How does a small helical protein grip a surface that is greasy in the middle and charged around the edge? That was the problem posed by a helix-turn-helix domain protein from an unclassified Methanothrix. Its site set aromatic and aliphatic side chains, which favor burial, beside acids and bases, which need water or a polar partner.

The target sequence: MTSPTGPGIGDDGDSSSGWWVTAEDHWFALVALQLPLRRRLLVSIGRESVSLDHLHEELGMGKEALRFHIDVLKKAHLVEEGQGGLTLTPVGLAYLEKMERFGS

The starting binder, a 90-residue minibinder: SKLRALRKELKGALIKELEKALKSSKGAFEEKFIKESLAEVKKVKVEDIKKFAEDLMEKLVNFAFEESFDVTDNLNSIFAALKKVKDKLQ

Folding the sequences together gives this model.
């Protein structure tokens, strides 16, 4: 099984990604994505910019629960939030691609 | 010295954690990673245990991301033990 290497994973000295400086940061992101609903959030945001309202409508999750999990994903450096809404970071995109390759 | 004694203690605790995780391992990839890690740590000089822990943390991240995309309770416990070695020996 062929797995793509994400930016910054296992390379914390020379990476131009700038997202993770330690193995601890990488581990936090992996742990955060063990919860299936956070995996669904990454999939639902995808390669576009989406609002919290869109996620609420799509997933049927309450906005407070969504906010909590989005904040975890932001702390994990997988998601960022701007005026245009929620988007995946470059690392978040690498994780999305990895999840898609495993077919969960 | 107190530092050498601490390093010995942390190395011993790490070995025990890896041995415990090996007994509970859930699959061929996890078992192989733990067996190899255990063999390596048993060879490590006490003076090098901090560097070993840092290197193994990176290997574990790569293993979890590339080979399984799964953080089992065993792998999480191993990561915590490695972090403890690193943090206590700052």
């Amino acid at each position: 099984m062929t797995s793509p290497t994400g930016p910054g994973i296992g390379d914390d000295g020379d990476s131009s990604s700038g997202w993770w400086v330690t193995a601890e940061d990488h581990w936090f992101a992996l742990v955060a994505l063990q919860l299936p609903l956070r995996r669904r959030l990454l999939v639902s945001i995808g390669r576009e910019s989406v609002s919290l309202d869109h996620l609420h409508e799509e997933l049927g999750m309450g906005k407070e629960a969504l906010r909590f999990h989005i904040d975890v994903l932001k702390k994990a450096h997988l998601v960022e939030e701007g005026q245009g809404g929620l988007t995946l970071t470059p690392v978040g995109l690498a994780y999305l691609e990895k999840m898609e390759r495993f077919g969960s | 010295s107190k530092l050498r004694a601490l390093r010995k203690e942390l190395k011993g605790a790490l070995i025990k954690e890896l041995e415990k995780a090996l007994k509970s391992s859930k699959g061929a990839f996890e078992e192989k990673f733990i067996k190899e890690s255990l063999a390596e740590v048993k060879k490590v000089k006490v003076e090098d245990i901090k560097k070993f822990a840092e290197d193994l943390m990176e290997k574990l991240v790569n293993f979890a991301f590339e080979e399984s995309f799964d953080v089992t309770d065993n792998l999480n416990s191993i990561f915590a033990a490695l972090k403890k070695v690193k943090d206590k020996l700052q």

All structures and effects on binding described here were computed, and none was measured in an experiment. Every binder residue discussed lies between positions 57 and 87, and those outside that range belong to the target.

At the start, the binder's third and fourth helices surrounded the target's W27. The loop between them laid F69 among the target's L30, Y95, M99 and F102, with its backbone hydrogen-bonded to R39. Two salt bridges flanked this core, binder E66 to target K98 and binder K86 to target E24.

The first variant combined F to W at position 65 with D to L at position 70, and predicted binding was essentially unchanged. In helix 3, W65 kept the target's Y95 and K98 while trading L30 for A94. Loop position 70 only grazed Q34 either way. F69 lost its contacts with R39, apparently at little net cost. The starting design remained the current lead.

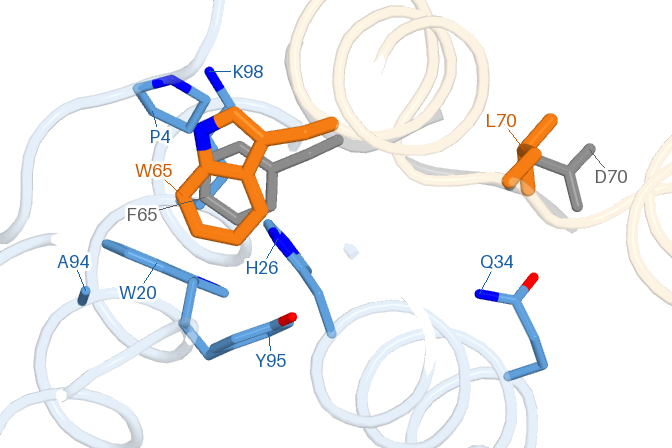
F to W at 65 and D to L at 70 near target Q34, A94, Y95 and K98, with old side chains gray, new ones orange and target residues blue. Each close-up shows one of several predicted models, with close polar atoms joined by dashes; the description keeps to bonds found in a majority of the models.

V to M at position 61, with F to Y at position 69, was predicted to impair binding severely. V61, in helix 3, had rested against the target's A23 and H26. A longer chain there and an added hydroxyl at 69 may have crowded the interface, but the variant could not be placed reliably, so its contacts were unknown.

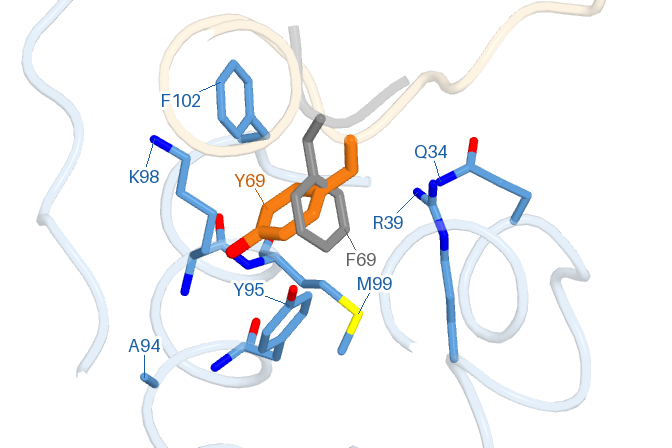
F to Y at 69, overlaid on the earlier design's pose, with target R39, Y95, M99 and F102.

Next came M to E at position 57 and A to D at position 64, which also greatly impaired predicted binding. No trustworthy complex emerged. These helix 3 residues had faced the target's A23, E24 and W27, so the pair plausibly put one acid beside another and buried a second against an aromatic ring.

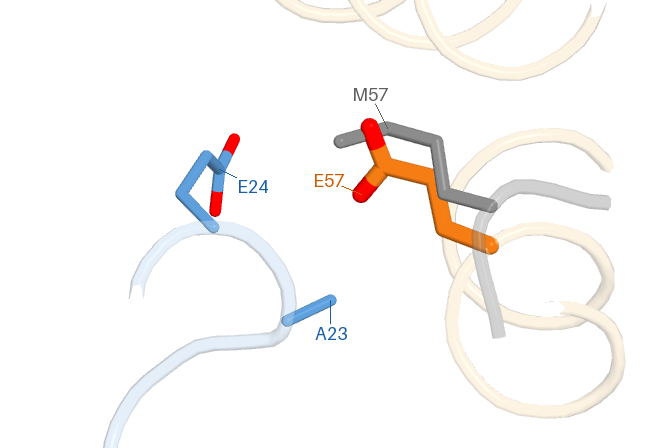
M to E at 57, beside target A23 and E24.

Pairing E to L at position 66 with S to L at position 68 was predicted to impair binding. At the end of helix 3, L68 reached the target's M99, but L66 had only a backbone hydrogen bond to K98 in place of the salt bridge. F69's bond to R39 also disappeared. The added nonpolar contact seemingly could not cover these losses.

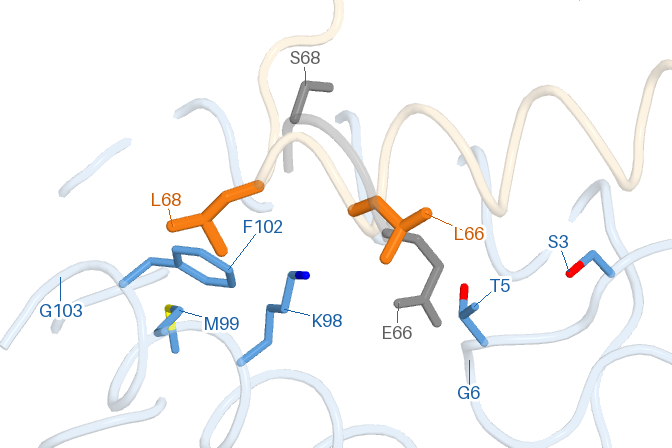
E to L at 66 and S to L at 68, near target K98, M99 and F102.

With F to Y at position 69 and D to E at position 70, the model again predicted impaired binding. Y69 hydrogen-bonded to the target's Q34 and the backbone of M99, but gave up L30, R39, Y95 and F102. E70 stayed peripheral. Satisfying the hydroxyl may have drawn the ring out of its hydrophobic seat.

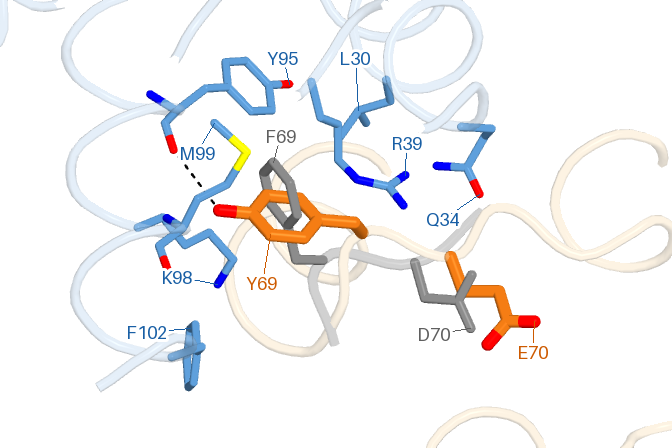
F to Y at 69 and D to E at 70, with target L30, Q34, Y95 and M99.

V to I at position 61 and N to M at position 62 together impaired computed binding. I61 retained the target's A23 and H26, and neighboring M62 settled against I9. F69 let go of R39, but the first variant had tolerated that, so the contacts did not clearly explain the decline.

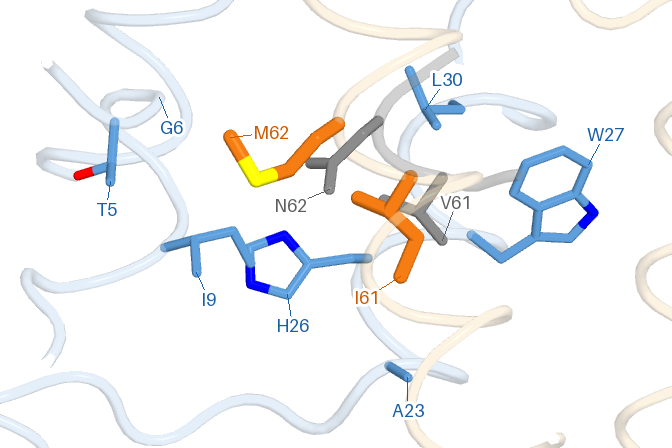
V to I at 61 and N to M at 62, near target I9, A23 and H26.

Another variant carried E to H at position 66 and K to Y at position 83, and was predicted to impair binding. H66 merely brushed the target's K98, and F69 lost its bond to R39. In helix 4, Y83 still lay against E24, though without lysine's complementary charge. Weaker electrostatic attraction on both flanks was a plausible cause.

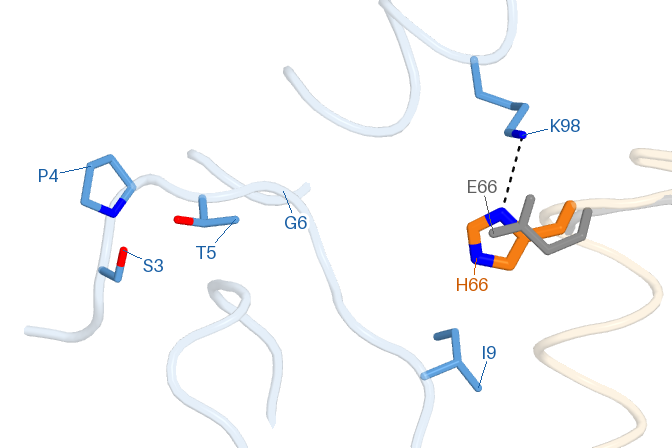
E to H at 66, with target K98, T5 and G6.

For V to I at position 61 with E to Q at position 66, the prediction was likewise impaired binding. I61 gained the target's W27, while Q66 touched K98 without a charge to pair with it. F69 lost F102 and its bond to R39. Glutamine's close resemblance to glutamate hinted that charge mattered at 66, although I61 clouded the comparison.

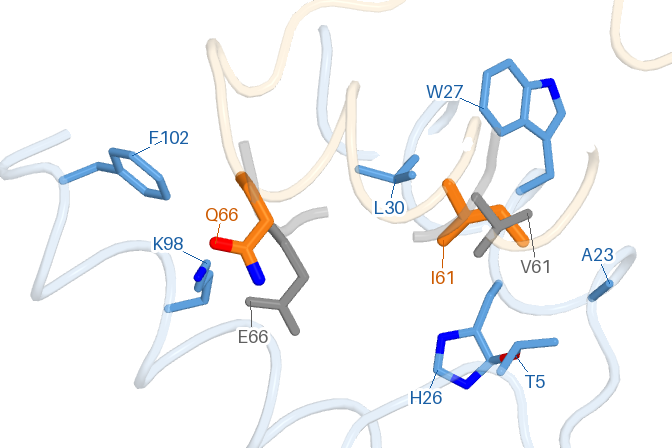
V to I at 61 and E to Q at 66, with target H26, W27 and K98.

E to K at position 58, together with E to D at position 66, was predicted to improve binding. E58, in helix 3, had hardly met the target, whereas K58 lay along I9 and formed a salt bridge with D11 in the target's N-terminal loop. The shorter D66 preserved the bridge to K98. The extra ion pair probably helped, even as M57 and F79 left A23, though neither mutation was tested alone. This became the current lead.

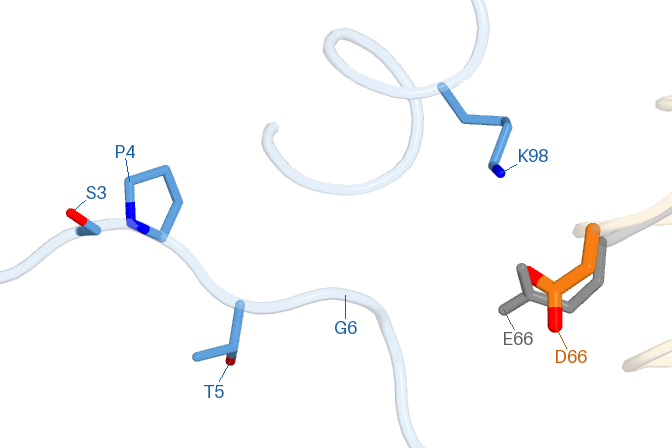
E to D at 66, with target K98, T5 and G6.

On that background, A to V at position 64 and D to E at position 70 improved predicted binding further. V64 kept the target's W27 and also reached L30, while E70 still only skimmed Q34. Fuller hydrophobic packing was the visible difference, but the gain belonged to the pair. Both were carried forward in the current lead.

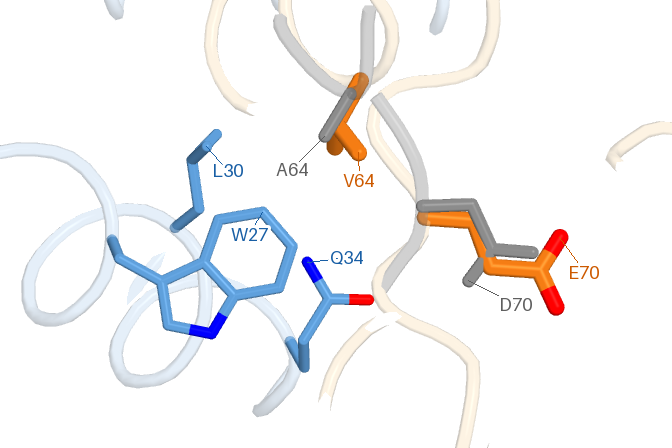
A to V at 64 and D to E at 70, with target W27, L30 and Q34.

Then K to L at position 58 was combined with V to E at position 71, and predicted binding was sharply impaired. L58 exchanged the target's I9 and D11 for A23. In the loop, V71 had covered W27, L30 and V31. E71 brought a charge to that greasy patch and lost L30 and the backbone bond to Q34, while F69 slipped off L30 and L33. Burying an acid was probably costly.

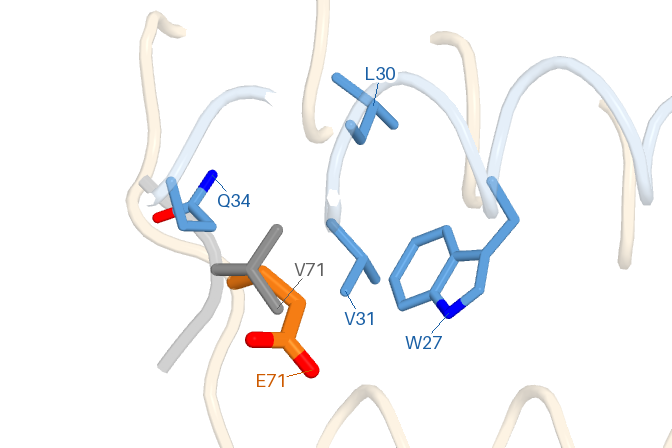
V to E at 71, among target W27, L30, V31 and Q34.

K to F at position 58 with L to F at position 60 left computed binding about level. F58 gave up the D11 salt bridge but spread across the target's T5, G6, P7, T22 and A23. F60 stayed on W27. Broad packing may have replaced the ion pair, and the current lead was retained.

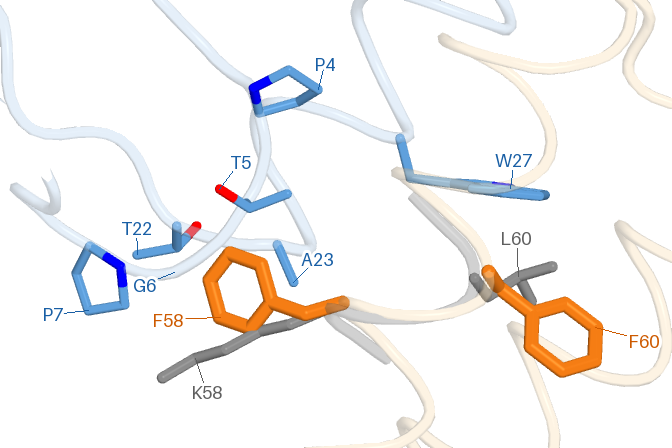
K to F at 58 and L to F at 60, with target T5, P7, A23 and W27.

The variant with V to E at position 61 and S to V at position 68 was predicted to impair binding heavily. E61 remained by the target's A23 and H26 but lost I9, and K58 came away from both I9 and D11. Position 68 stayed marginal, suggesting that the acid at 61 had unsettled this end of the interface.

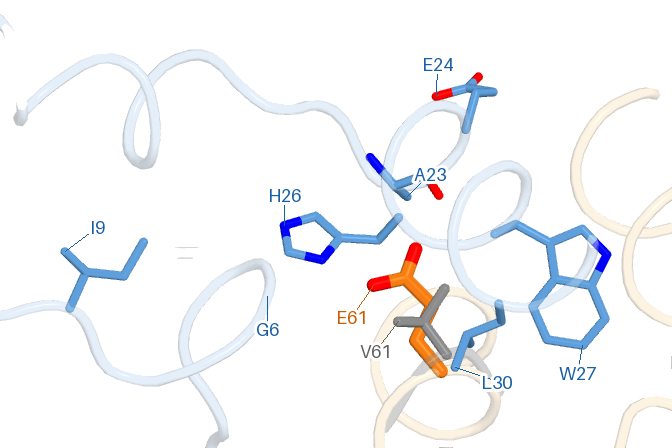
V to E at 61, near target I9, A23 and H26.

F to E at position 69 plus F to V at position 79 drastically impaired predicted binding. E69 abandoned the whole pocket and scarcely reached the target's Q34. In helix 4, V79 kept W27 but lost E24. The salt bridges to D11 and K98 broke as well, consistent with a wider shift once the two rings were gone.

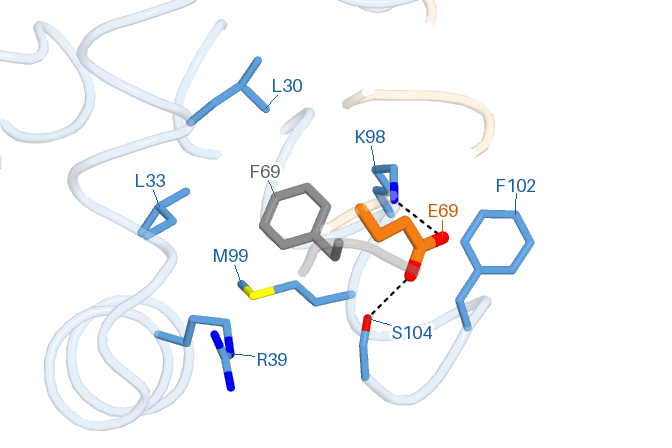
F to E at 69, with target L30, L33, R39, M99 and F102.

When V to T at position 61 accompanied F to W at position 69, modelled binding was greatly impaired. The more polar T61 held only the target's H26. W69 kept much of the pocket but lost L30, R39 and the backbone bonds to Q34 and R39. The larger ring perhaps could not sit as phenylalanine had.

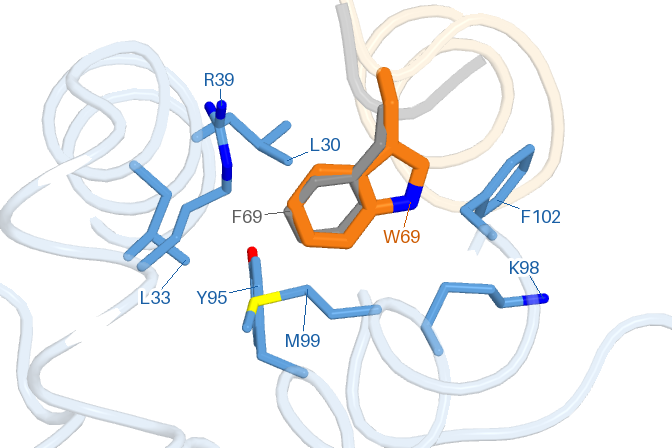
F to W at 69, with target L30, R39, Y95 and F102.

E to I at position 67 and V to A at position 71 were predicted to impair binding. Position 67, in helix 3, stayed at the fringe of the target's F102. A71 kept its backbone bond to Q34 but no longer reached L30 or V31, and F69 lost L30, L33 and its own bond to Q34. Valine's bulk may have both filled space and braced the loop.

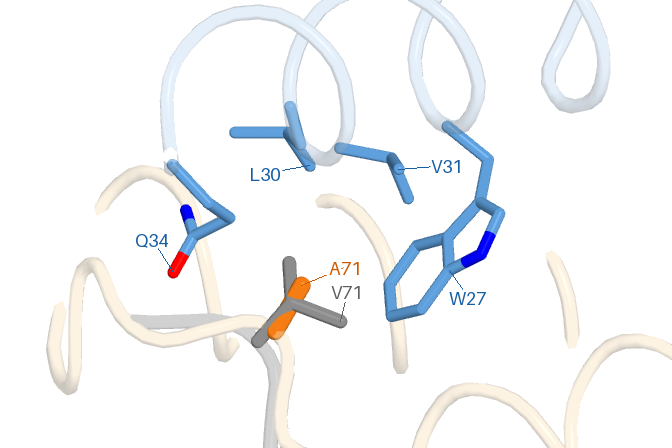
V to A at 71, with target W27, L30, V31 and Q34.

Combining V to A at position 64 with F to A at position 65 made no appreciable difference to predicted binding. A64 lost the target's L30, but A65 picked it up while shedding G6, P7 and Y95. That handover may have compensated, and it suggested that neither larger side chain was essential. The current lead stood.

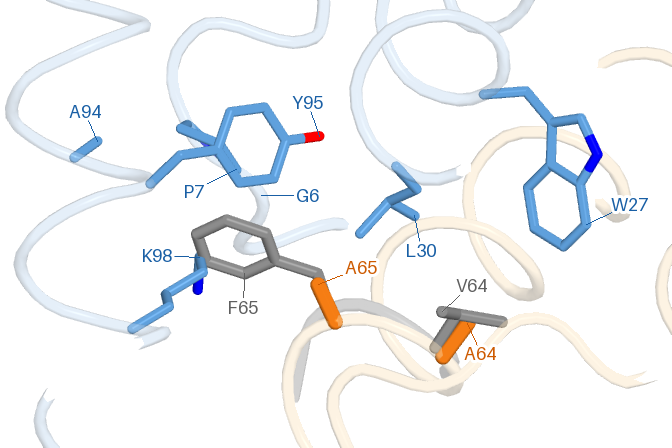
V to A at 64 and F to A at 65, with target W27, L30, Y95 and K98.

E to D at position 67, with D to S at position 87, also left predicted binding much as it was. D67 remained almost clear of the target's F102. In helix 4, S87 removed an acid near E24 but formed no lasting contact, so that repulsion had probably been weak. Neither mutation was kept.

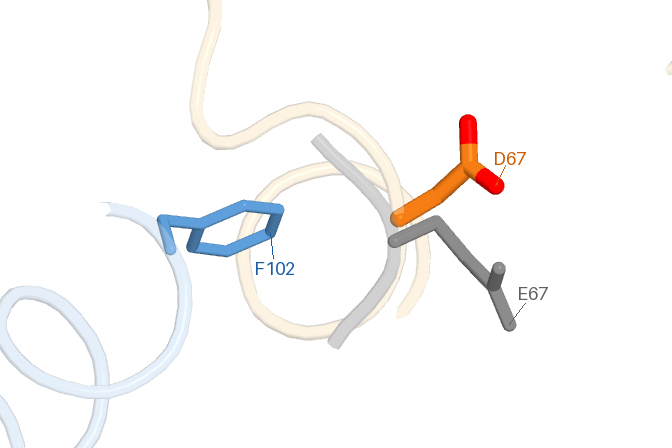
E to D at 67, beside target F102.

The best design overall therefore carried E to K at position 58, A to V at position 64, E to D at position 66 and D to E at position 70. Its interface was modelled with confidence, and it was predicted to bind far better than the start.

Its sequence: SKLRALRKELKGALIKELEKALKSSKGAFEEKFIKESLAEVKKVKVEDIKKFAEDLMKKLVNFVFDESFEVTDNLNSIFAALKKVKDKLQ

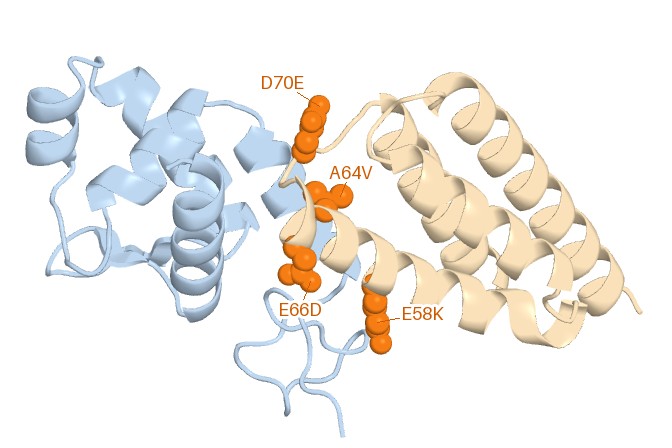
The final complex, with the target pale blue, the binder pale orange and side chains that differ from the start as orange spheres.

With the caution that mutations always came in pairs, the predictions favored a closely fitted nonpolar core. That meant phenylalanine at binder position 69 for the pocket lined by the target's L30, Y95, M99 and F102, valine at 71 over W27, L30 and V31, and valine at 61 against A23 and H26. Around the target's W27 stood the binder's L60, L75, F79, a hydrogen-bonding N76 and a small nonpolar residue at 64.

At the rim, the predictions favored an acid at 66 for the target's K98 and lysine at 58 for D11, with phenylalanine a possible alternative at 58. K86 paired with E24 but was never varied, and positions 65, 67, 70 and 87 looked permissive. They argued against acids at 57, 61, 64, 69 or 71, against tyrosine or tryptophan at 69, against shrinking 71, and against removing the charge at 66.